The starting design is a 71-residue minibinder that lays its first two helices against the target, the putative acetyltransferase EpsM from Bacteroidota. Every structure and binding outcome described here comes from computational prediction, not from measurement.

Target sequence: MSNICLFGASGHGKVVKDVAASTNTVIDAFIDDHPKSEFLQGIPVVSSSKIATYAGNKFLISIGNNSVRKVLSQKIKNDFTRLIHKTATISPSAKIAEGTVIMNGTNINADANIGKHVIINTAAIIEHDCHIGDFVHISPNATITGNVTIGEGTHIGAGAIVIPNIKIGKWATIGAGAVIINDVPDDAVVVGNPGKIKKYNNE

Starting design: SEQEQRQRLIRSYIRNASRFLREGDLEHAGFLLKFVRYYDDNDPDIQKLNMKRFRKAMKQLEQLEAAEAAQ

Folding the sequences together gives this model.
Amino acid sequence: MSNICLFGASGHGKVVKDVAASTNTVIDAFIDDHPKSEFLQGIPVVSSSKIATYAGNKFLISIGNNSVRKVLSQKIKNDFTRLIHKTATISPSAKIAEGTVIMNGTNINADANIGKHVIINTAAIIEHDCHIGDFVHISPNATITGNVTIGEGTHIGAGAIVIPNIKIGKWATIGAGAVIINDVPDDAVVVGNPGKIKKYNNE
Amino acid sequence: SEQEQRQRLIRSYIRNASRFLREGDLEHAGFLLKFVRYYDDNDPDIQKLNMKRFRKAMKQLEQLEAAEAAQ
């Protein structure tokens, strides 16, 4: 029987632990580059220098920052698991890749394709035929409507709404509560209702 | 339950420590058994468990450490 480890012992790590608990998945340890205590909620917190002790465990990266999660996914040699909260409602035709965590109260509809190391946060909705790229974070209560494509590494802010058939590029940032009615280019920061490009992440 | 998850964690640590001991990896075995000892000392739910395998693993670790020190 193989228990899992979580890489990241922060607030997000606690939420991911609750997802694991919802399906009776046991966490052997939190692994962290900079442990702040020996235990988090009764689970050992172990320095990443000791990660070889857990070579037999599958991992999930419990770090909210998308670029940091991507870098860690390339360094960690273990196989990755996925975690889906017991209360999530997921279409049988949806596909969810390794390393992804699906939080409580979420809905993922028909033929949605969810990439690797994605965060689908609390109560988010992913409608039919959506393509969600690797390392995307869909924040709490966001609504992604039908046939939307979201590029790798993009962050969709809490409560944001994306209308059908929109293409959002890579490494974009959609502000909380934004209403997206036009395609969004790579690296764009979009805020407001209706969404307007405020700047680009490299500016 | 939280109790069941801690018990399963502890059994995983004991199993893995025993494997490390069979492989001669005293450092990794000792590291895991340190956490098991912490729970055995401090957690009533763990203190209820039959800890024969933990005690056997600790004794084996002590014997192997003593043998290594004599080299």

On binder helix 1, Q5 rests against target A21, while R8 hydrogen-bonds to the backbone of target N24 and leans on V26. Binder L9, S12 and Y13 gather around target D28, and Y13 also reaches target P44 and Y54. Binder F20, along with H28, F31 and L32 of helix 2, surrounds target T53, and binder E27 forms a salt bridge with target K50 nearby. Further along, binder F35, Y38 and Y39 meet target F39. Each trial makes substitutions in the best design so far, called the reference, and is compared with it.

Trial 1 introduces L9S, F31H and F35V, and the predicted complex is far less stable than the reference. The variant has no reliable placement on the target, so only the old contacts can guide us. Binder L9 touches target D28, and the two phenylalanines together cover target F39, P44, V46, K50 and T53. Smaller or more polar replacements probably leave too much of that surface uncovered.

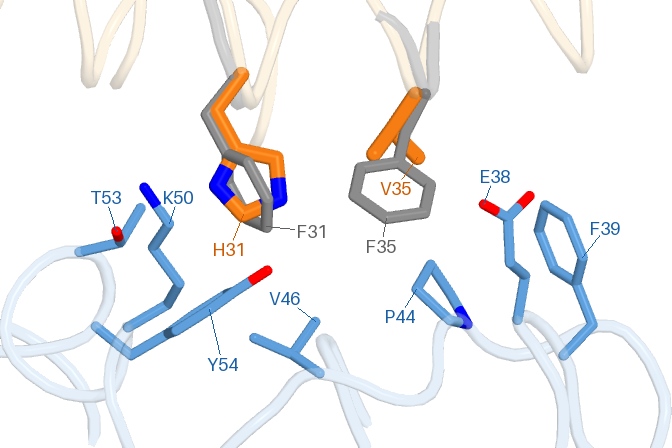
Binder F31H and F35V are overlaid on the reference pose near target F39, P44, V46 and T53, with old side chains in gray, new ones in orange and target residues in blue. Throughout, dashed lines are the polar contacts of just the one model drawn; a bond that most other predictions lack is treated as absent in the text.

In trial 2, the binder with F20N, H28T and Y38E is a much weaker predicted hit, and its position is uncertain. Three rings disappear together: binder F20 and H28 from target T53, and binder Y38 from target F39. Short polar side chains plausibly cannot replace so much contact, and glutamate's charge is an unpromising match for a phenyl ring.

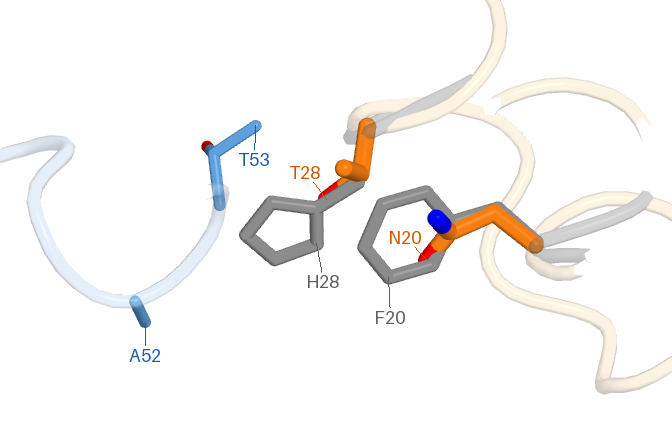
Binder H28T and F20N are overlaid on the reference pose beside target A52 and T53.

Trial 3 makes E2R, L9I, Y13H and Y38F, and the modelled interaction loses strength. Binder H13 still touches target D28 and hydrogen-bonds to Y54, but lacks tyrosine's bond to the D28 backbone and its close fit against P44 and Y54. Binder I9 contacts target V26 instead of D28, F38 stays on target F39, and R2 finds no lasting partner. The shorter reach of histidine is a likely contributor.

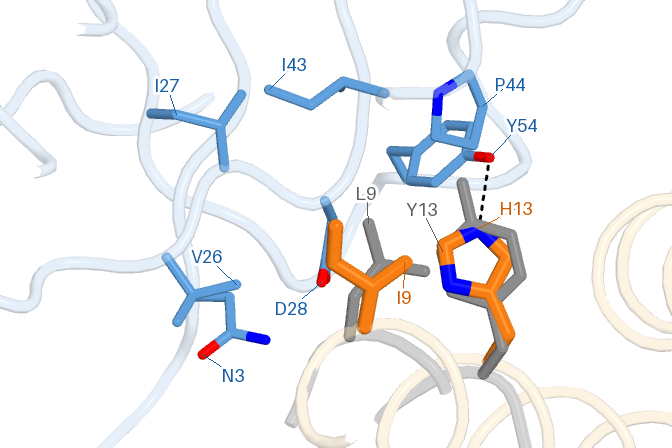
Binder Y13H and L9I are shown with target V26, D28, P44 and Y54.

In trial 4, Q5K and F31L sharply reduce predicted binding, leaving no dependable bound structure. Lysine puts a charge where binder Q5 meets the nonpolar target A21. Leucine offers less surface than binder F31, which spans target V46, K50 and T53. Either change, or the pair, could be responsible.

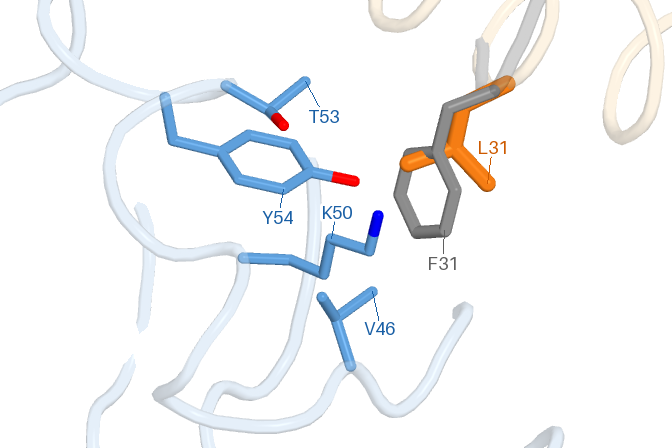
Binder F31L is overlaid on the reference pose among target V46, K50, T53 and Y54.

For trial 5, with F31A and Y39L, the computed change in binding is a large decrease, and the variant cannot be placed with confidence. Alanine removes nearly all of binder side chain 31. Binder Y39 lies against target F39 and P44 and hydrogen-bonds to the backbone of G42, a bond that a leucine side chain cannot make. Both losses may matter.

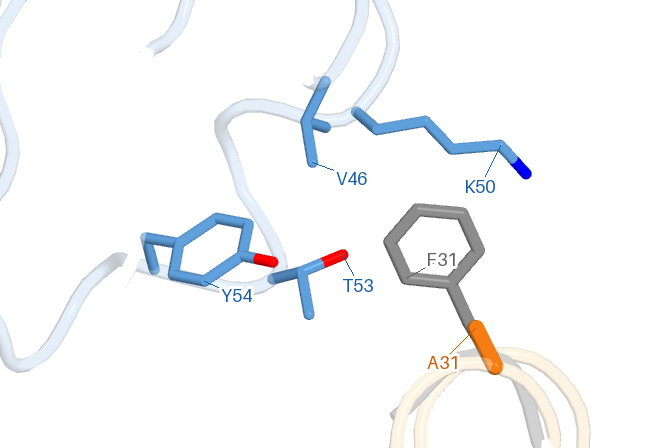
Binder F31A is overlaid on the reference pose facing target V46, K50 and T53.

Carrying L9R and F31L, the trial 6 complex appears more stable in the prediction, and it becomes the reference. Binder R9 keeps the contact with target D28, extends to P44 and hydrogen-bonds to the backbone of I27. Arginine suits such a site, with a long stem for packing and a positive, hydrogen-donating tip near an aspartate. Binder L31 retains target K50 and T53 but gives up V46. Since F31L also occurs in trial 4, the opposite outcomes point to its partners, Q5K there and L9R here.

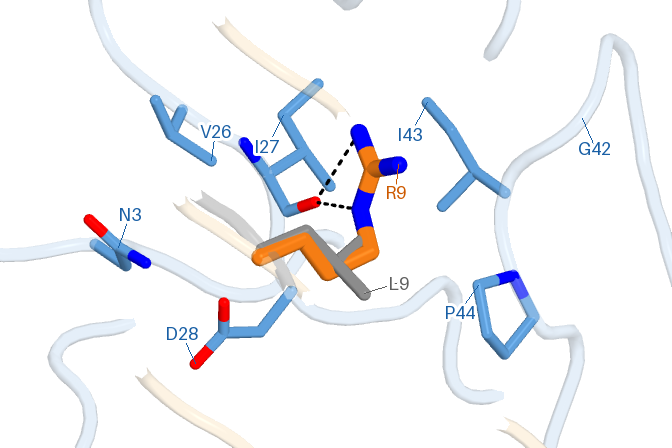
Binder L9R is shown with target I27, D28 and P44.

In trial 7, the binder with R8H and F35W is predicted to be a far weaker hit. Binder H8 still touches target V26, but a backbone hydrogen bond with target N3 replaces the bond to N24. Binder W35 meets target F39, P44 and V46, just as phenylalanine does. Elsewhere, however, binder R9 and Y13 both lose target P44, and Y13 loses its hydrogen bond to Y54. The larger ring may crowd these neighbors, or the change at position 8 may shift helix 1.

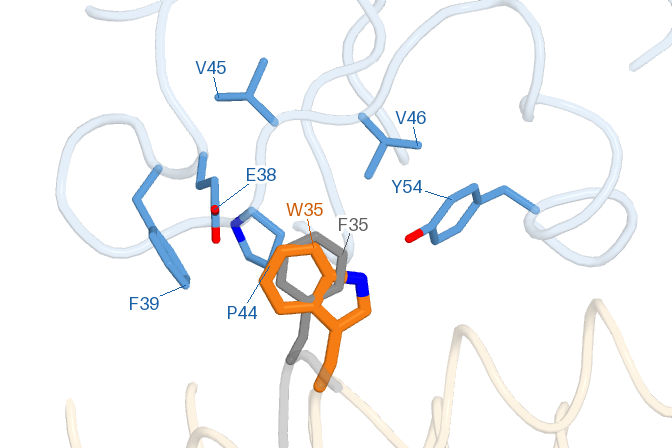
Binder F35W is shown against target F39, P44, V46 and Y54.

Trial 8 brings R8G, L32R, F35K and Y38R, and the modelled interaction loses a great deal of strength, with no trustworthy pose. Glycine removes the side chain that reaches target N24 and V26, and it tends to destabilize helices. The other substitutions put positive charges against target T53, Y54, F39, P44 and V46, an uncharged surface that probably cannot repay the cost of stripping water from them.

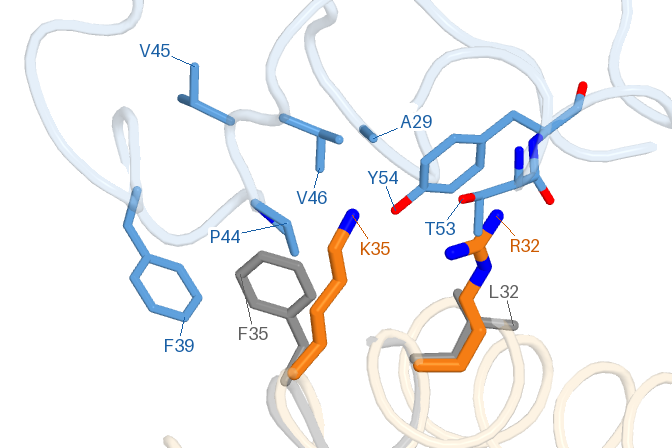
Binder F35K and L32R are overlaid on the reference pose near target F39, P44, V46, T53 and Y54.

In trial 9, N16L, H28R, L31A and Y38R greatly reduce expected binding, and the binder's placement is unresolved. Binder N16 has no regular target contact to lose. Alanine again cuts back position 31, which touches target K50 and T53, while long, charged arginines replace the rings at target A52 and T53 and at target F39. L31A and Y38R each echo an earlier setback, but neither is tested alone.

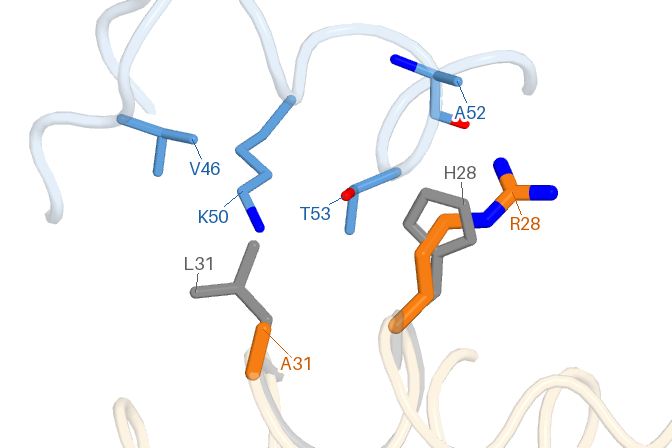
Binder H28R and L31A are overlaid on the reference pose beside target K50, A52 and T53.

For trial 10, with F20Y, H28S, Y38H and D41E, the predicted change in binding is an increase, and all four are carried forward. Binder Y20 keeps its ring against target T53 and adds a hydrogen bond to that residue's backbone. Binder S28 also touches and hydrogen-bonds to T53, though it no longer reaches A52. Binder H38 preserves a ring beside target F39, and E41 makes no steady contact. Satisfying the polar groups of T53 while still covering it is the likeliest source of the gain.

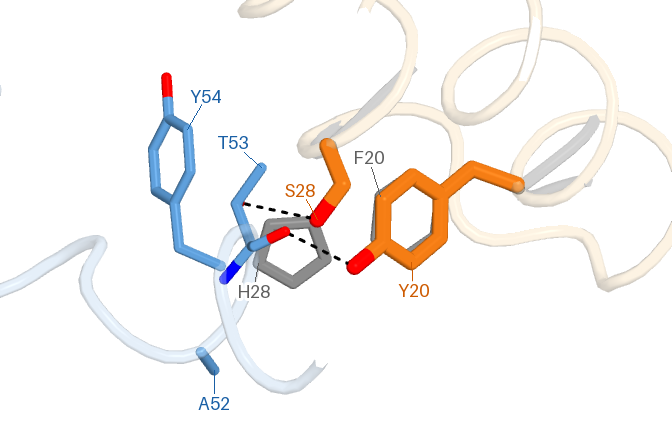
Binder F20Y and H28S are shown around target A52, T53 and Y54.

Carrying Q5L, D40I and E65Q, the trial 11 complex is computed to be more stable, and it takes over as the reference. By this stage binder Q5 rests only on target V26, whereas L5 fits against A21, N24 and V26. A nonpolar side chain suits the alanine and valine there. Binder I40 and Q65 stay clear of the target, although their substitutions remove negative charge and could act indirectly. The salt bridge from binder E27 to target K50 disappears, which suggests that it is dispensable.

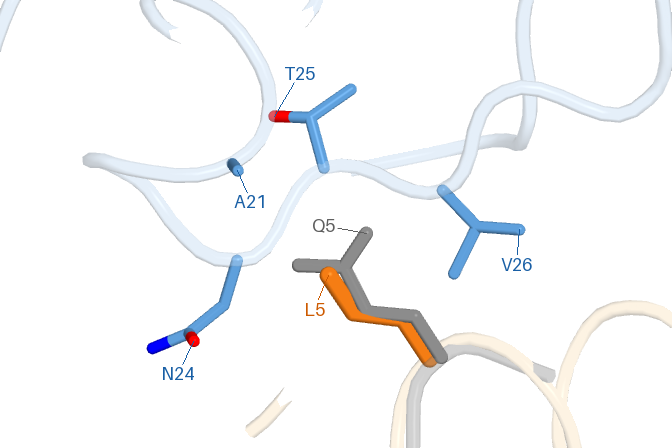
Binder Q5L is shown with target A21, N24, T25 and V26.

In trial 12, the binder with R9D and Y13K is a much weaker predicted hit and has no credible docked position. Aspartate cannot donate arginine's hydrogen bond to the backbone of target I27, and it brings a like charge toward D28. Lysine lacks the ring and hydroxyl with which binder Y13 links target D28, P44 and Y54. The center of the helix 1 interface is probably undone.

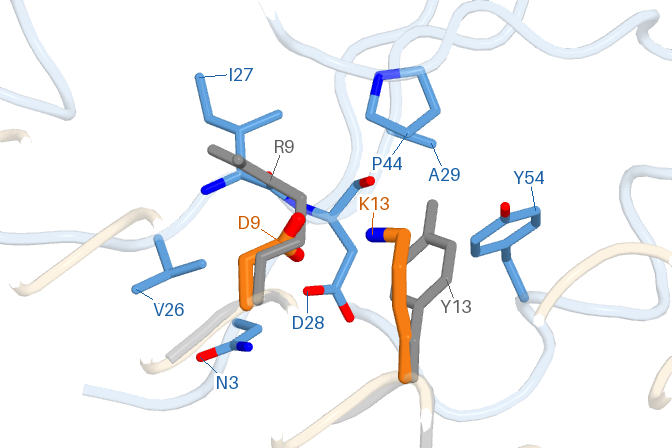
Binder R9D and Y13K are overlaid on the reference pose near target I27, D28, P44 and Y54.

Trial 13 makes Y20Q, L31V and F35L, and the predicted interaction loses much of its strength, leaving the pose in doubt. Each side chain shrinks. Binder positions 20 and 31 offer less surface to target T53, and position 35 loses the flat ring that lies against target F39, P44 and V46. Being hydrophobic may not be enough at 31 and 35 without the right size and shape.

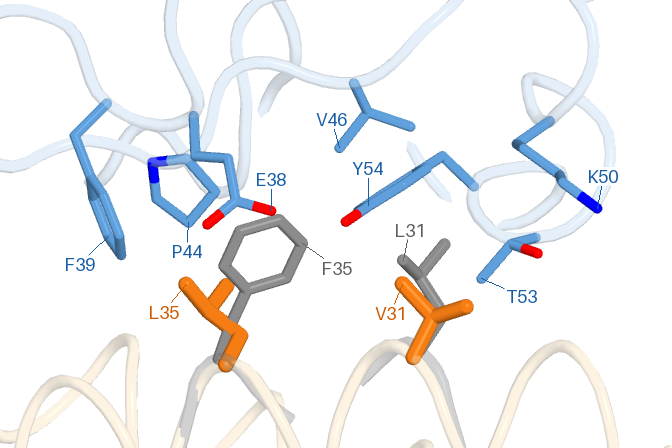
Binder L31V and F35L are overlaid on the reference pose facing target F39, P44, V46, K50 and T53.

In trial 14, R9L, Y13H, L31F and H38Y reduce modelled binding. Binder L9 touches target D28, I43 and P44 but forfeits the hydrogen bond to I27, and H13 sheds the same contacts as in trial 3. Binder F31 regains target V46 but leaves T53, and Y38 stays on target F39. Elsewhere, binder R6 meets target G42 and binder E27 pairs with target K50 again, while binder S28 fits less closely to T53 and binder K34 loses a salt bridge to target E38. The missing backbone hydrogen bonds may outweigh the additions.

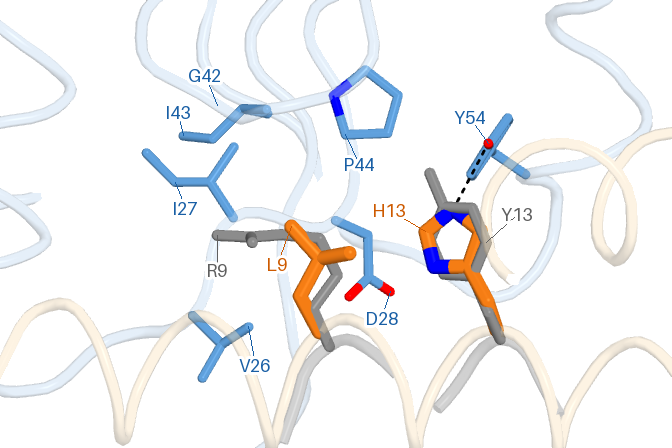
Binder R9L and Y13H are shown with target I27, D28, I43, P44 and Y54.

For trial 15, with L5S, S28L and H38I, the computed change in binding is a steep decrease, and no convincing pose emerges. Serine probably covers little of target A21, N24 and V26. Leucine cannot supply the side-chain hydrogen bond from binder position 28 to target T53, and isoleucine removes the ring beside target F39.

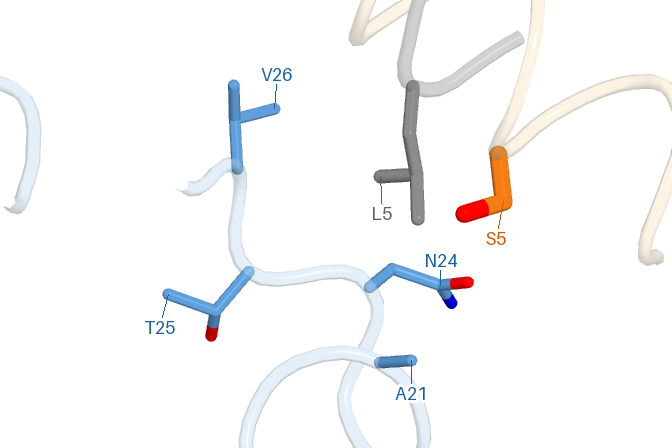
Binder L5S is overlaid on the reference pose beside target A21, N24 and V26.

The best design overall is the trial 11 variant, which carries Q5L, L9R, F20Y, H28S, F31L, Y38H, D40I, D41E and E65Q. It is predicted to bind far better than the starting design, and its interface is modelled with confidence.

Final design: SEQELRQRRIRSYIRNASRYLREGDLESAGLLLKFVRHYIENDPDIQKLNMKRFRKAMKQLEQLQAAEAAQ

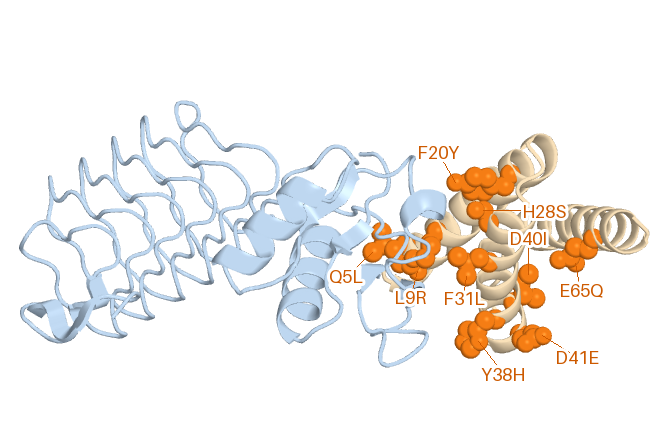
The whole final complex is shown with the target in pale blue, the binder in pale orange and the side chains that differ from the start as orange spheres.

Because substitutions always come in groups, the preferences at single positions remain inferences. On binder helix 1, the predictions favor leucine at 5 against target A21 and V26, arginines at 8 and 9 to reach the target backbone at N24 and I27, and S12 and Y13 to engage target D28, with the tyrosine also reaching P44 and Y54. Around target T53, they favor hydroxyl-bearing Y20 and S28 beside nonpolar L31 and L32. For the patch formed by target F39, P44 and V46, they favor phenylalanine at binder position 35, flanked by a ring at 38 and tyrosine at 39. Salt bridges from binder E2 and K34 to target K17 and E38 complete the edges.

The predictions argue against charges on the nonpolar patches, an acid at binder position 9, and smaller residues at 5, 13 or 35. They also disfavor anything smaller than leucine at 31 and, tentatively, tryptophan at 35. What they reward is close nonpolar coverage combined with hydrogen bonds to the target's exposed backbone.